# Nanobody designs against TusC

The target is the sulfurtransferase complex subunit TusC from an unclassified Gilvimarinus.

Target sequence: MSRILCVSRHAPYQTSHANDALDAVLAAGAFDQDIGLLLIDEGVWQLVTQQDAPYVGKKDLSKKLCALALYGIENIFVHEPSLQGRLLTRDSLCLDNVQLLTNKETRQLFDQYEQILSF

Starting nanobody, numbered sequentially along the chain: QVQLVESGGGLVQSGDSLRLSCTASGRTFNILMMGWYRQAPGKRRELVADILSAVIIFYADSVKGRFTISRDNTKDTVYLQMNSLKPEDTAVYYCNARSSTPNEDYWGKGTQVTVSS

Here is the predicted structure of the unmutated complex.
Amino acid sequence: MSRILCVSRHAPYQTSHANDALDAVLAAGAFDQDIGLLLIDEGVWQLVTQQDAPYVGKKDLSKKLCALALYGIENIFVHEPSLQGRLLTRDSLCLDNVQLLTNKETRQLFDQYEQILSF
Amino acid sequence: QVQLVESGGGLVQSGDSLRLSCTASGRTFNILMMGWYRQAPGKRRELVADILSAVIIFYADSVKGRFTISRDNTKDTVYLQMNSLKPEDTAVYYCNARSSTPNEDYWGKGTQVTVSS
Repeated sequence: MSRILCVSRHAPYQTSHANDALDAVLAAGAFDQDIGLLLIDEGVWQLVTQQDAPYVGKKDLSKKLCALALYGIENIFVHEPSLQGRLLTRDSLCLDNVQLLTNKETRQLFDQYEQILSF
Repeated sequence: QVQLVESGGGLVQSGDSLRLSCTASGRTFNILMMGWYRQAPGKRRELVADILSAVIIFYADSVKGRFTISRDNTKDTVYLQMNSLKPEDTAVYYCNARSSTPNEDYWGKGTQVTVSS
């Protein structure tokens, strides 16, 4: 059984990358695959509480993020320096079950998975 | 298939600086990270520094503050600026590239760095 890490690097609502990463993780969770989600760089904005979409009709990523918790997906990682560089903290995040990782811990994470998908 | 070519090694005195470079060629589109490892005689190969992006950079504790890694994606080239070199830094330095799918490492042939006291 391959362990898969999905790396999500893009801000919400500008492209489909953020939604594609979440859809992949939700699909893998539904098929009981060992999957993790790492939010880094601009991807950390996906977790910012009550972020308004700039245009009417765009889907709210927070509903998909809540679905991760409901399906018991526990391997949700956030690169802490990416938050700090954007003046964000754990209190800025709309999920409380995420693991904040240092640079060293993030590097170690890449060694724990057999496949890495970048979104 | 990725091929890595290192350059910049040599013999220097304690306190000196060196700059290593490594250029990737071949099927480079799938490269996720590039970095540097080193191996001293009788020791295991150890991570020195890795870089995925300007924000995602890792350094071994022994080189923090002295070494700086950077990457030029337009040339598929990674650099290691090594300042304040110590005799303990003496090793063969290997360029590494890690692909994303599958998660595999590619290695250069290595370049010798020798720091005399």

All structures and binding outcomes here are computed, and none comes from a measurement.

## CDR2 and CDR3 against the target's helices and strands

How do S to T at position 53 and R to S at position 98 alter the interaction? In the starting template, S53 (CDR2) grazes the target's R9 and D41, while R98 (CDR3) sits near its R107 and forms a salt bridge with its D111.

The predicted interaction is diminished, with no reliable pose. Losing the salt bridge is a plausible cause, but neither mutation is tested alone.

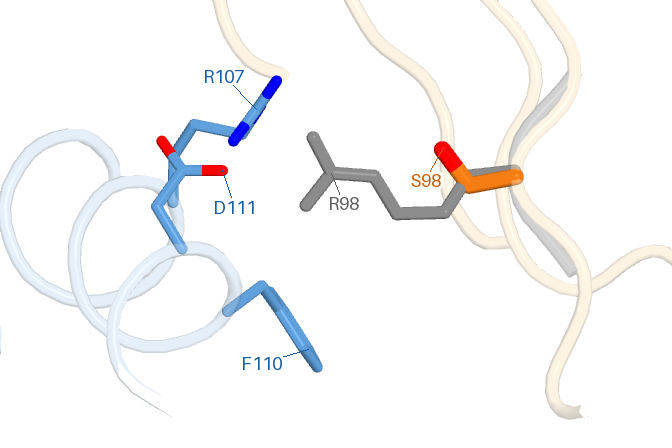
R to S at position 98, overlaid on the template's pose near R107, F110 and D111, with the old side chain gray, the new one orange and target residues blue. Here and below, any dashes link polar atoms that lie close in one sampled model; the text goes by what most predictions agree on, which may be fewer bonds.

Do I to L at position 56 and T to F at position 101 improve the fit? I56 (CDR2) rests on the target's I40 and H79, and T101 (CDR3) hydrogen-bonds to the backbone of its I116.

Yes, predicted binding improves, and this design becomes the template. L56 meets the target's F110, F101 lies against its Q115 and L117, and the binder's S100 adds packing on I116. More buried nonpolar surface may explain the gain, though the credit cannot be divided.

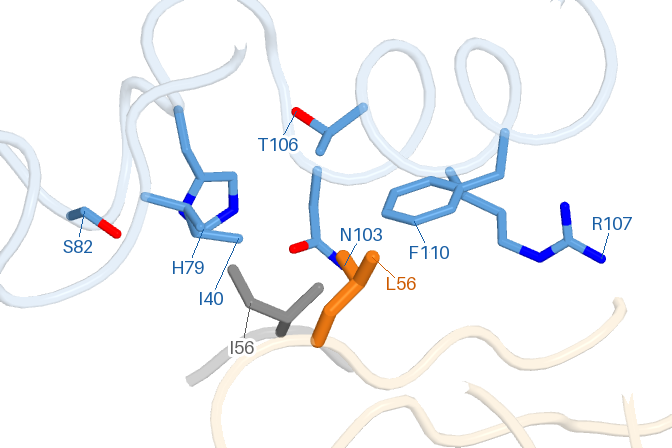
I to L at position 56, with the target's I40, H79, T106 and F110.

Is affinity gained or lost with D to E at position 50 and L to P at position 56? D50 (CDR2) packs and forms a salt bridge with the target's R107, and L56 touches its F110.

The design loses predicted affinity. E50 keeps both interactions, but P56 only brushes the target's N103, and neighboring contacts rearrange. Proline, short and rigid, is the likelier culprit.

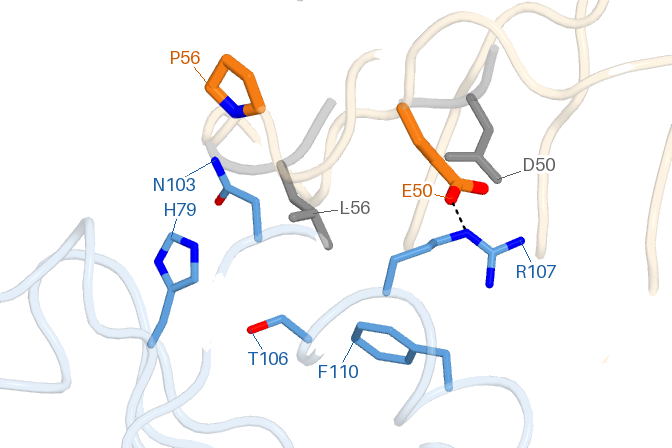
L to P at position 56 and D to E at position 50, near the target's N103, R107 and F110.

## CDR1 and the hydrophobic patch

Does Q in place of L at position 32 weaken or strengthen the grip? L32 (CDR1) nestles against the target's F110 and I116.

It weakens the modelled grip. Q32 hardly reaches I116 and S118, and the binder's S100 loses its hold on I116, although CDR3 makes new hydrogen bonds elsewhere. A polar amide probably suits this greasy patch less well than leucine.

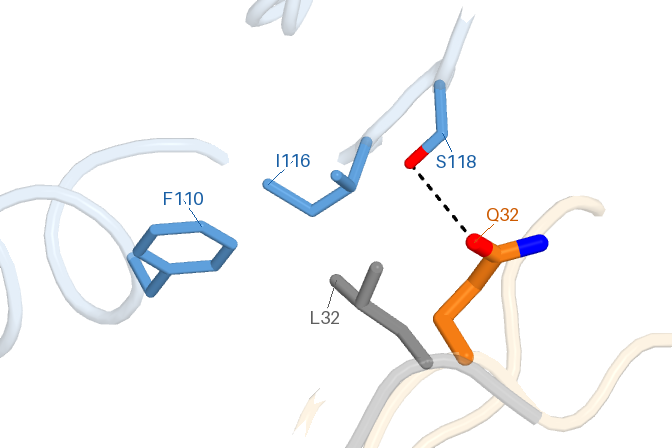
L to Q at position 32, with the target's F110, I116 and S118.

True or false: do L to I at position 56 and P to S at position 102 strengthen binding? L56 leans on the target's F110, and P102 (CDR3) just skims its E114.

False; predicted binding gets far weaker, and no dependable pose emerges. Isoleucine was workable in the starting design, so suspicion falls on the loss of a proline that may brace CDR3. The pair leaves that unproven.

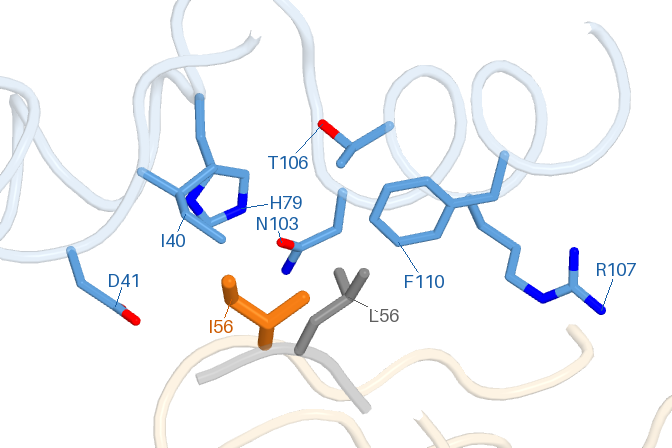
L to I at position 56, among the target's I40, H79, T106 and F110.

## CDR2 and the charged residues around it

Is S to P at position 53 expected to enhance or reduce affinity? In this template, S53 hydrogen-bonds to the target's R9.

It is expected to reduce affinity sharply, and the binder finds no convincing placement. Proline removes the hydroxyl and restricts the backbone, either of which could unsettle CDR2.

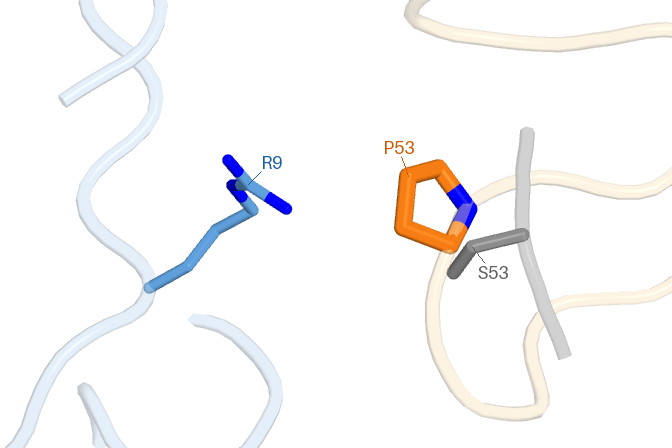
S to P at position 53, beside the target's R9.

What does V to D at position 55 do to the interaction? V55 (CDR2) packs against the target's I40 and D41.

The predicted interaction is enhanced, making this the new template. D55 forms a salt bridge with the target's R86 and a hydrogen bond with its S82, both on a helix, while the binder's S53 now bonds to D41. These polar links appear to outweigh placing one negative charge near another, D41.

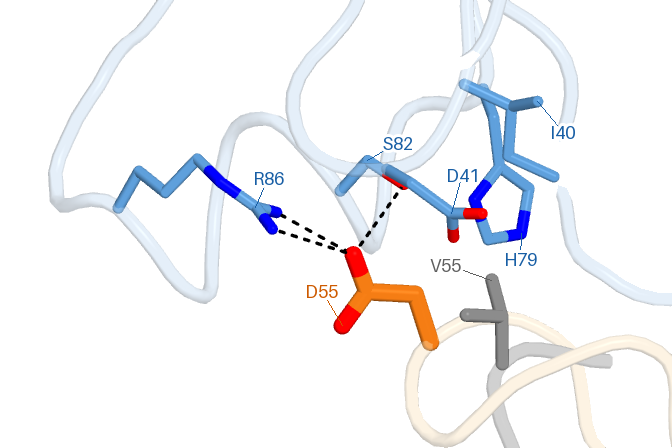
V to D at position 55, with the target's D41, S82 and R86.

Does F to L at position 58 improve complementarity? F58 (CDR2) lies against the target's K104.

Yes, computed binding improves, and the mutation joins the template. L58 touches both K104 and R107, though binder positions 50, 55 and 56 each give up some packing. The smaller, more flexible leucine may fit better along the nonpolar stems of these two basic residues.

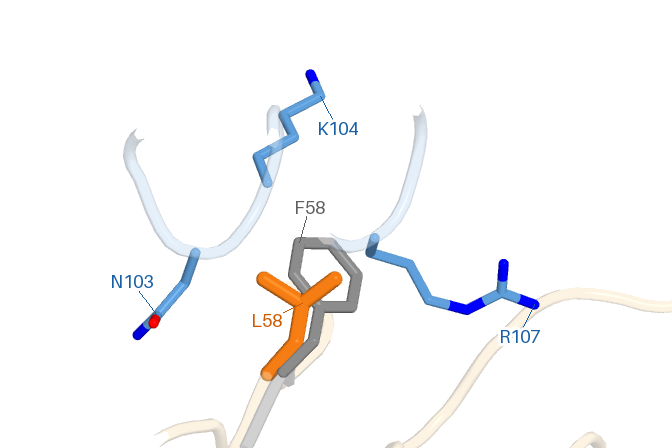
F to L at position 58, with the target's N103, K104 and R107.

Does the binder gain or lose affinity with D to S at position 50? D50 holds the target's R107 in a salt bridge.

It loses a great deal of predicted affinity, with no trustworthy pose left. Serine is short and neutral, so this single mutation suggests that R107 needs an acidic partner here.

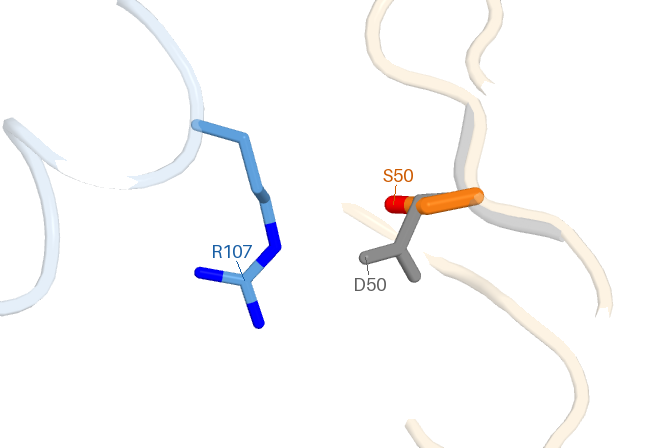
D to S at position 50, overlaid on the template's pose beside the target's R107.

Is the grip weakened or strengthened by D to S at position 50 with D to E at position 55? D50 pairs with the target's R107, while D55 engages its S82 and R86 close to D41.

The modelled grip is greatly weakened, again without a credible pose. Serine at position 50 does this by itself, so the design says little about glutamate at position 55.

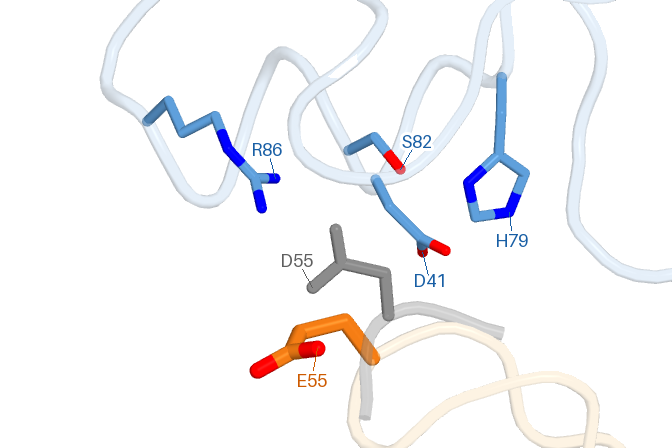
D to E at position 55, overlaid on the template's pose near the target's D41, S82 and R86.

True or false: is binding strengthened by L to F at position 52 and I to K at position 57? Both are in CDR2, where L52 touches the target's R9 and F110, and the backbone of I57 hydrogen-bonds to the target's N103.

False; predicted binding is essentially unchanged, and the template stays. F52 also reaches the target's V7 and I40, and K57 keeps the backbone bond. Lost hydrogen bonds, from the binder's Y37 to R107 and its R98 to F110, may offset the added packing.

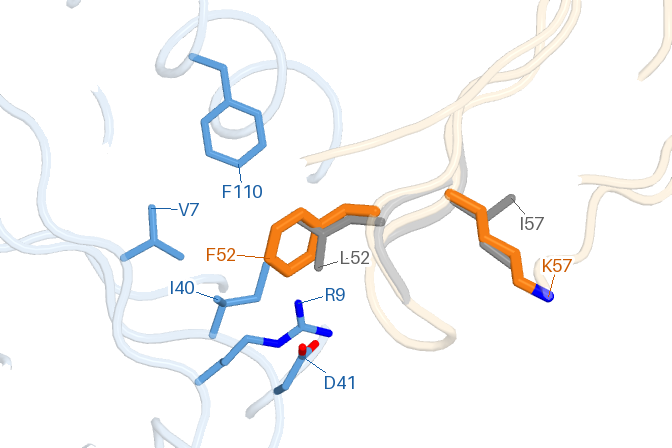
L to F at position 52 and I to K at position 57, with the target's V7, R9, I40 and F110.

Should D to V at position 50 and L to P at position 52 raise or lower affinity? D50 pairs with the target's R107, and L52 sits on its R9 and F110.

They are expected to lower it steeply, and no reliable pose is found. Valine, like serine, cannot make the salt bridge. Proline may distort CDR2 too, but its share is unknown.

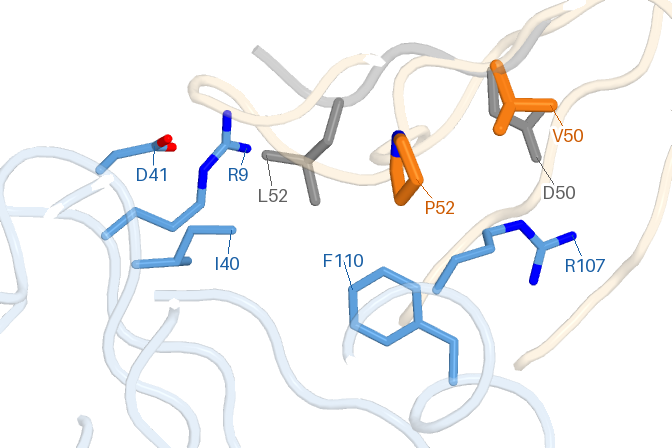
L to P at position 52 and D to V at position 50, overlaid on the template's pose near the target's R9, R107 and F110.

How does the interaction respond to S to G at position 53 and D to I at position 55? S53 hydrogen-bonds to the target's D41, and D55 links to its S82 and R86.

The predicted interaction is greatly diminished. G53 makes no lasting contact, and I55 settles on the target's I40 and D41, as valine did. Giving up both residues' polar links probably costs more than this packing returns.

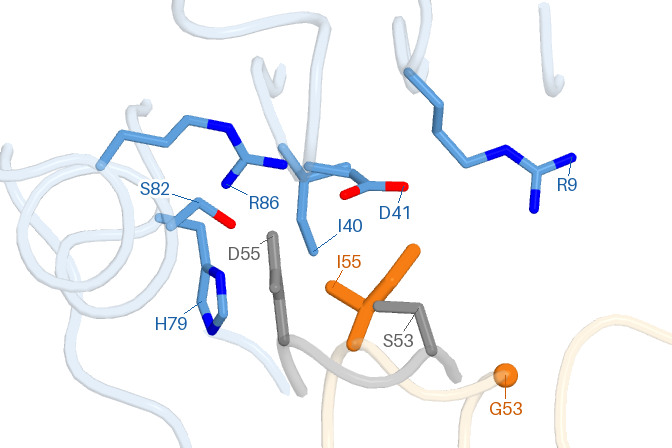
D to I at position 55 and S to G at position 53, with the target's I40, D41, S82 and R86.

## CDR2 side chains at the margin

Does A to E at position 54 give a better match? A54 (CDR2) has no consistent contact with the target.

No, computed binding is about the same, and the template is kept. E54 also stays clear of the target, probably leaving its charge in solvent. The binder's Y37 loses its hydrogen bond to R107 at no evident cost.

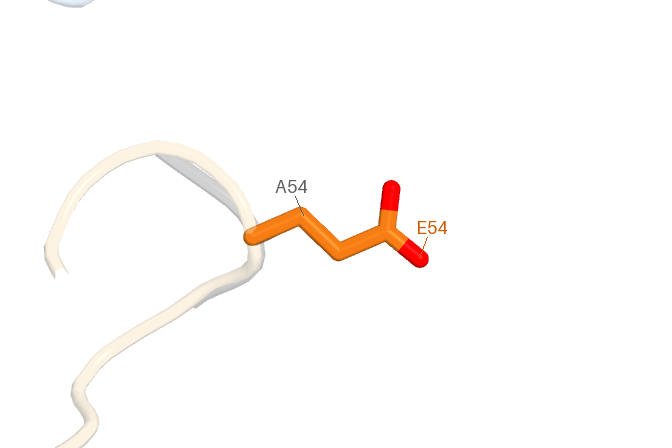
A to E at position 54, with no target residue close enough to draw.

Is affinity gained or lost with I to K at position 57 alone? I57 bonds through its backbone to the target's N103.

Neither; predicted affinity is roughly conserved, so the template stands. K57 makes the same bond, which suggests the side chain matters little here.

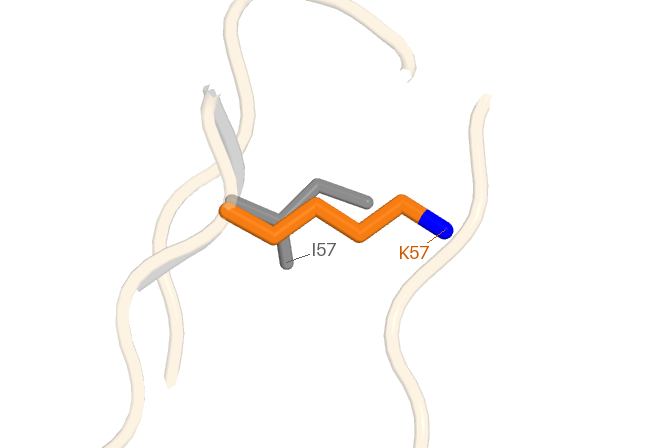
I to K at position 57, with no target residue near enough to show.

## The CDR2 turn and the strand beside CDR3

Do S to G at position 53 and S to N at position 100 loosen or tighten the grip? S53 bonds to the target's D41, while S100 (CDR3) packs on its I116 and joins it in a backbone-to-backbone hydrogen bond.

They loosen the modelled grip. G53 only grazes R9 and D41, and N100 touches I116 and S118 without the backbone bond. The binder's L32, L52 and F101 also lose packing. New CDR2 backbone bonds to D41 seem not to compensate, and either mutation could be responsible.

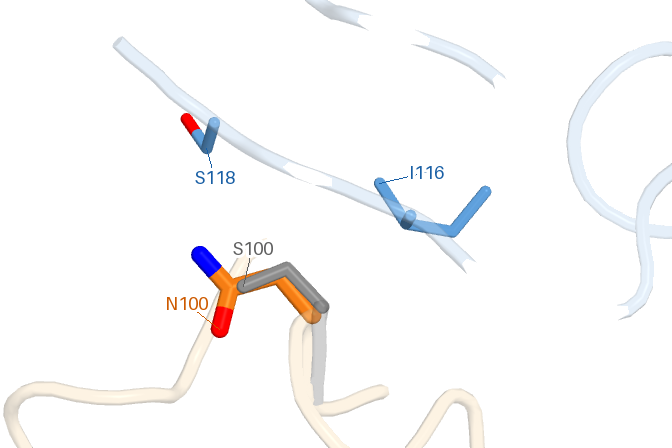
S to N at position 100, beside the target's I116 and S118.

True or false: do D to G at position 55 and S to G at position 100 strengthen binding? D55 holds the target's S82 and R86, and S100 lies along its I116.

False; predicted binding is much weaker, with no dependable pose. The glycines remove side-chain contacts and may make both loops floppier, but their effects cannot be separated.

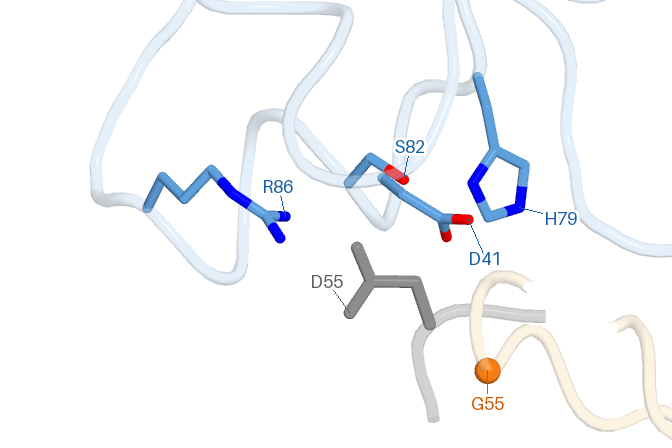
D to G at position 55, overlaid on the template's pose near the target's D41, S82 and R86.

Is D to N at position 55 expected to enhance or reduce affinity? D55 sits near the target's D41, hydrogen-bonds to its S82 and pairs with its R86.

It is expected to reduce affinity severely, leaving no convincing pose. Asparagine keeps the size but drops the charge, pointing to the R86 salt bridge. Yet neutral valine allowed a pose in earlier templates, so the contacts do not fully explain so large a fall.

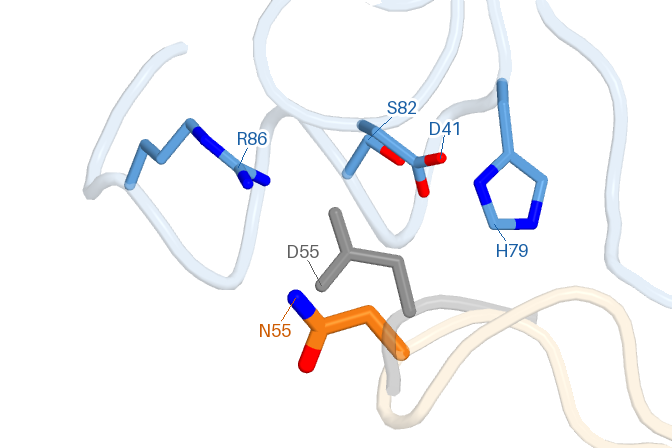
D to N at position 55, overlaid on the template's pose near the target's D41, S82 and R86.

## What the target wants

The best design carries V to D at position 55, I to L at position 56, F to L at position 58 and T to F at position 101. It is predicted to bind far better than the start, with a confidently modelled interface.

Its sequence: QVQLVESGGGLVQSGDSLRLSCTASGRTFNILMMGWYRQAPGKRRELVADILSADLILYADSVKGRFTISRDNTKDTVYLQMNSLKPEDTAVYYCNARSSFPNEDYWGKGTQVTVSS

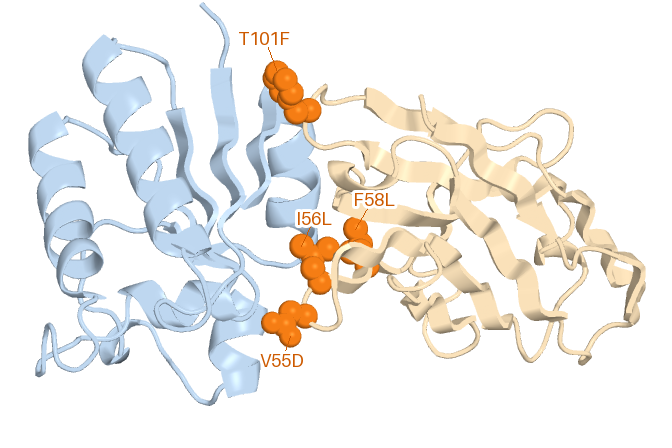
The final complex, with the target pale blue, the binder pale orange and side chains that differ from the start as orange spheres.

The predictions favor aspartates at binder positions 50 and 55, facing the target's R107 and R86. They favor leucine at position 32 on the target's F110 and I116, and at position 58 along its K104 and R107. L56 and F101 add nonpolar packing, though they are supported only as a pair.

S53 bonding to the target's D41, R98 pairing with its D111 and S100 following its I116 all look worth keeping, although the evidence for the last two comes from double mutations. Position 54 tolerates glutamate, position 57 lysine and position 52 apparently phenylalanine, all without predicted gain.

The predictions argue against neutralizing either aspartate, putting a polar residue such as glutamine at position 32, or introducing proline into CDR2, most clearly at position 53.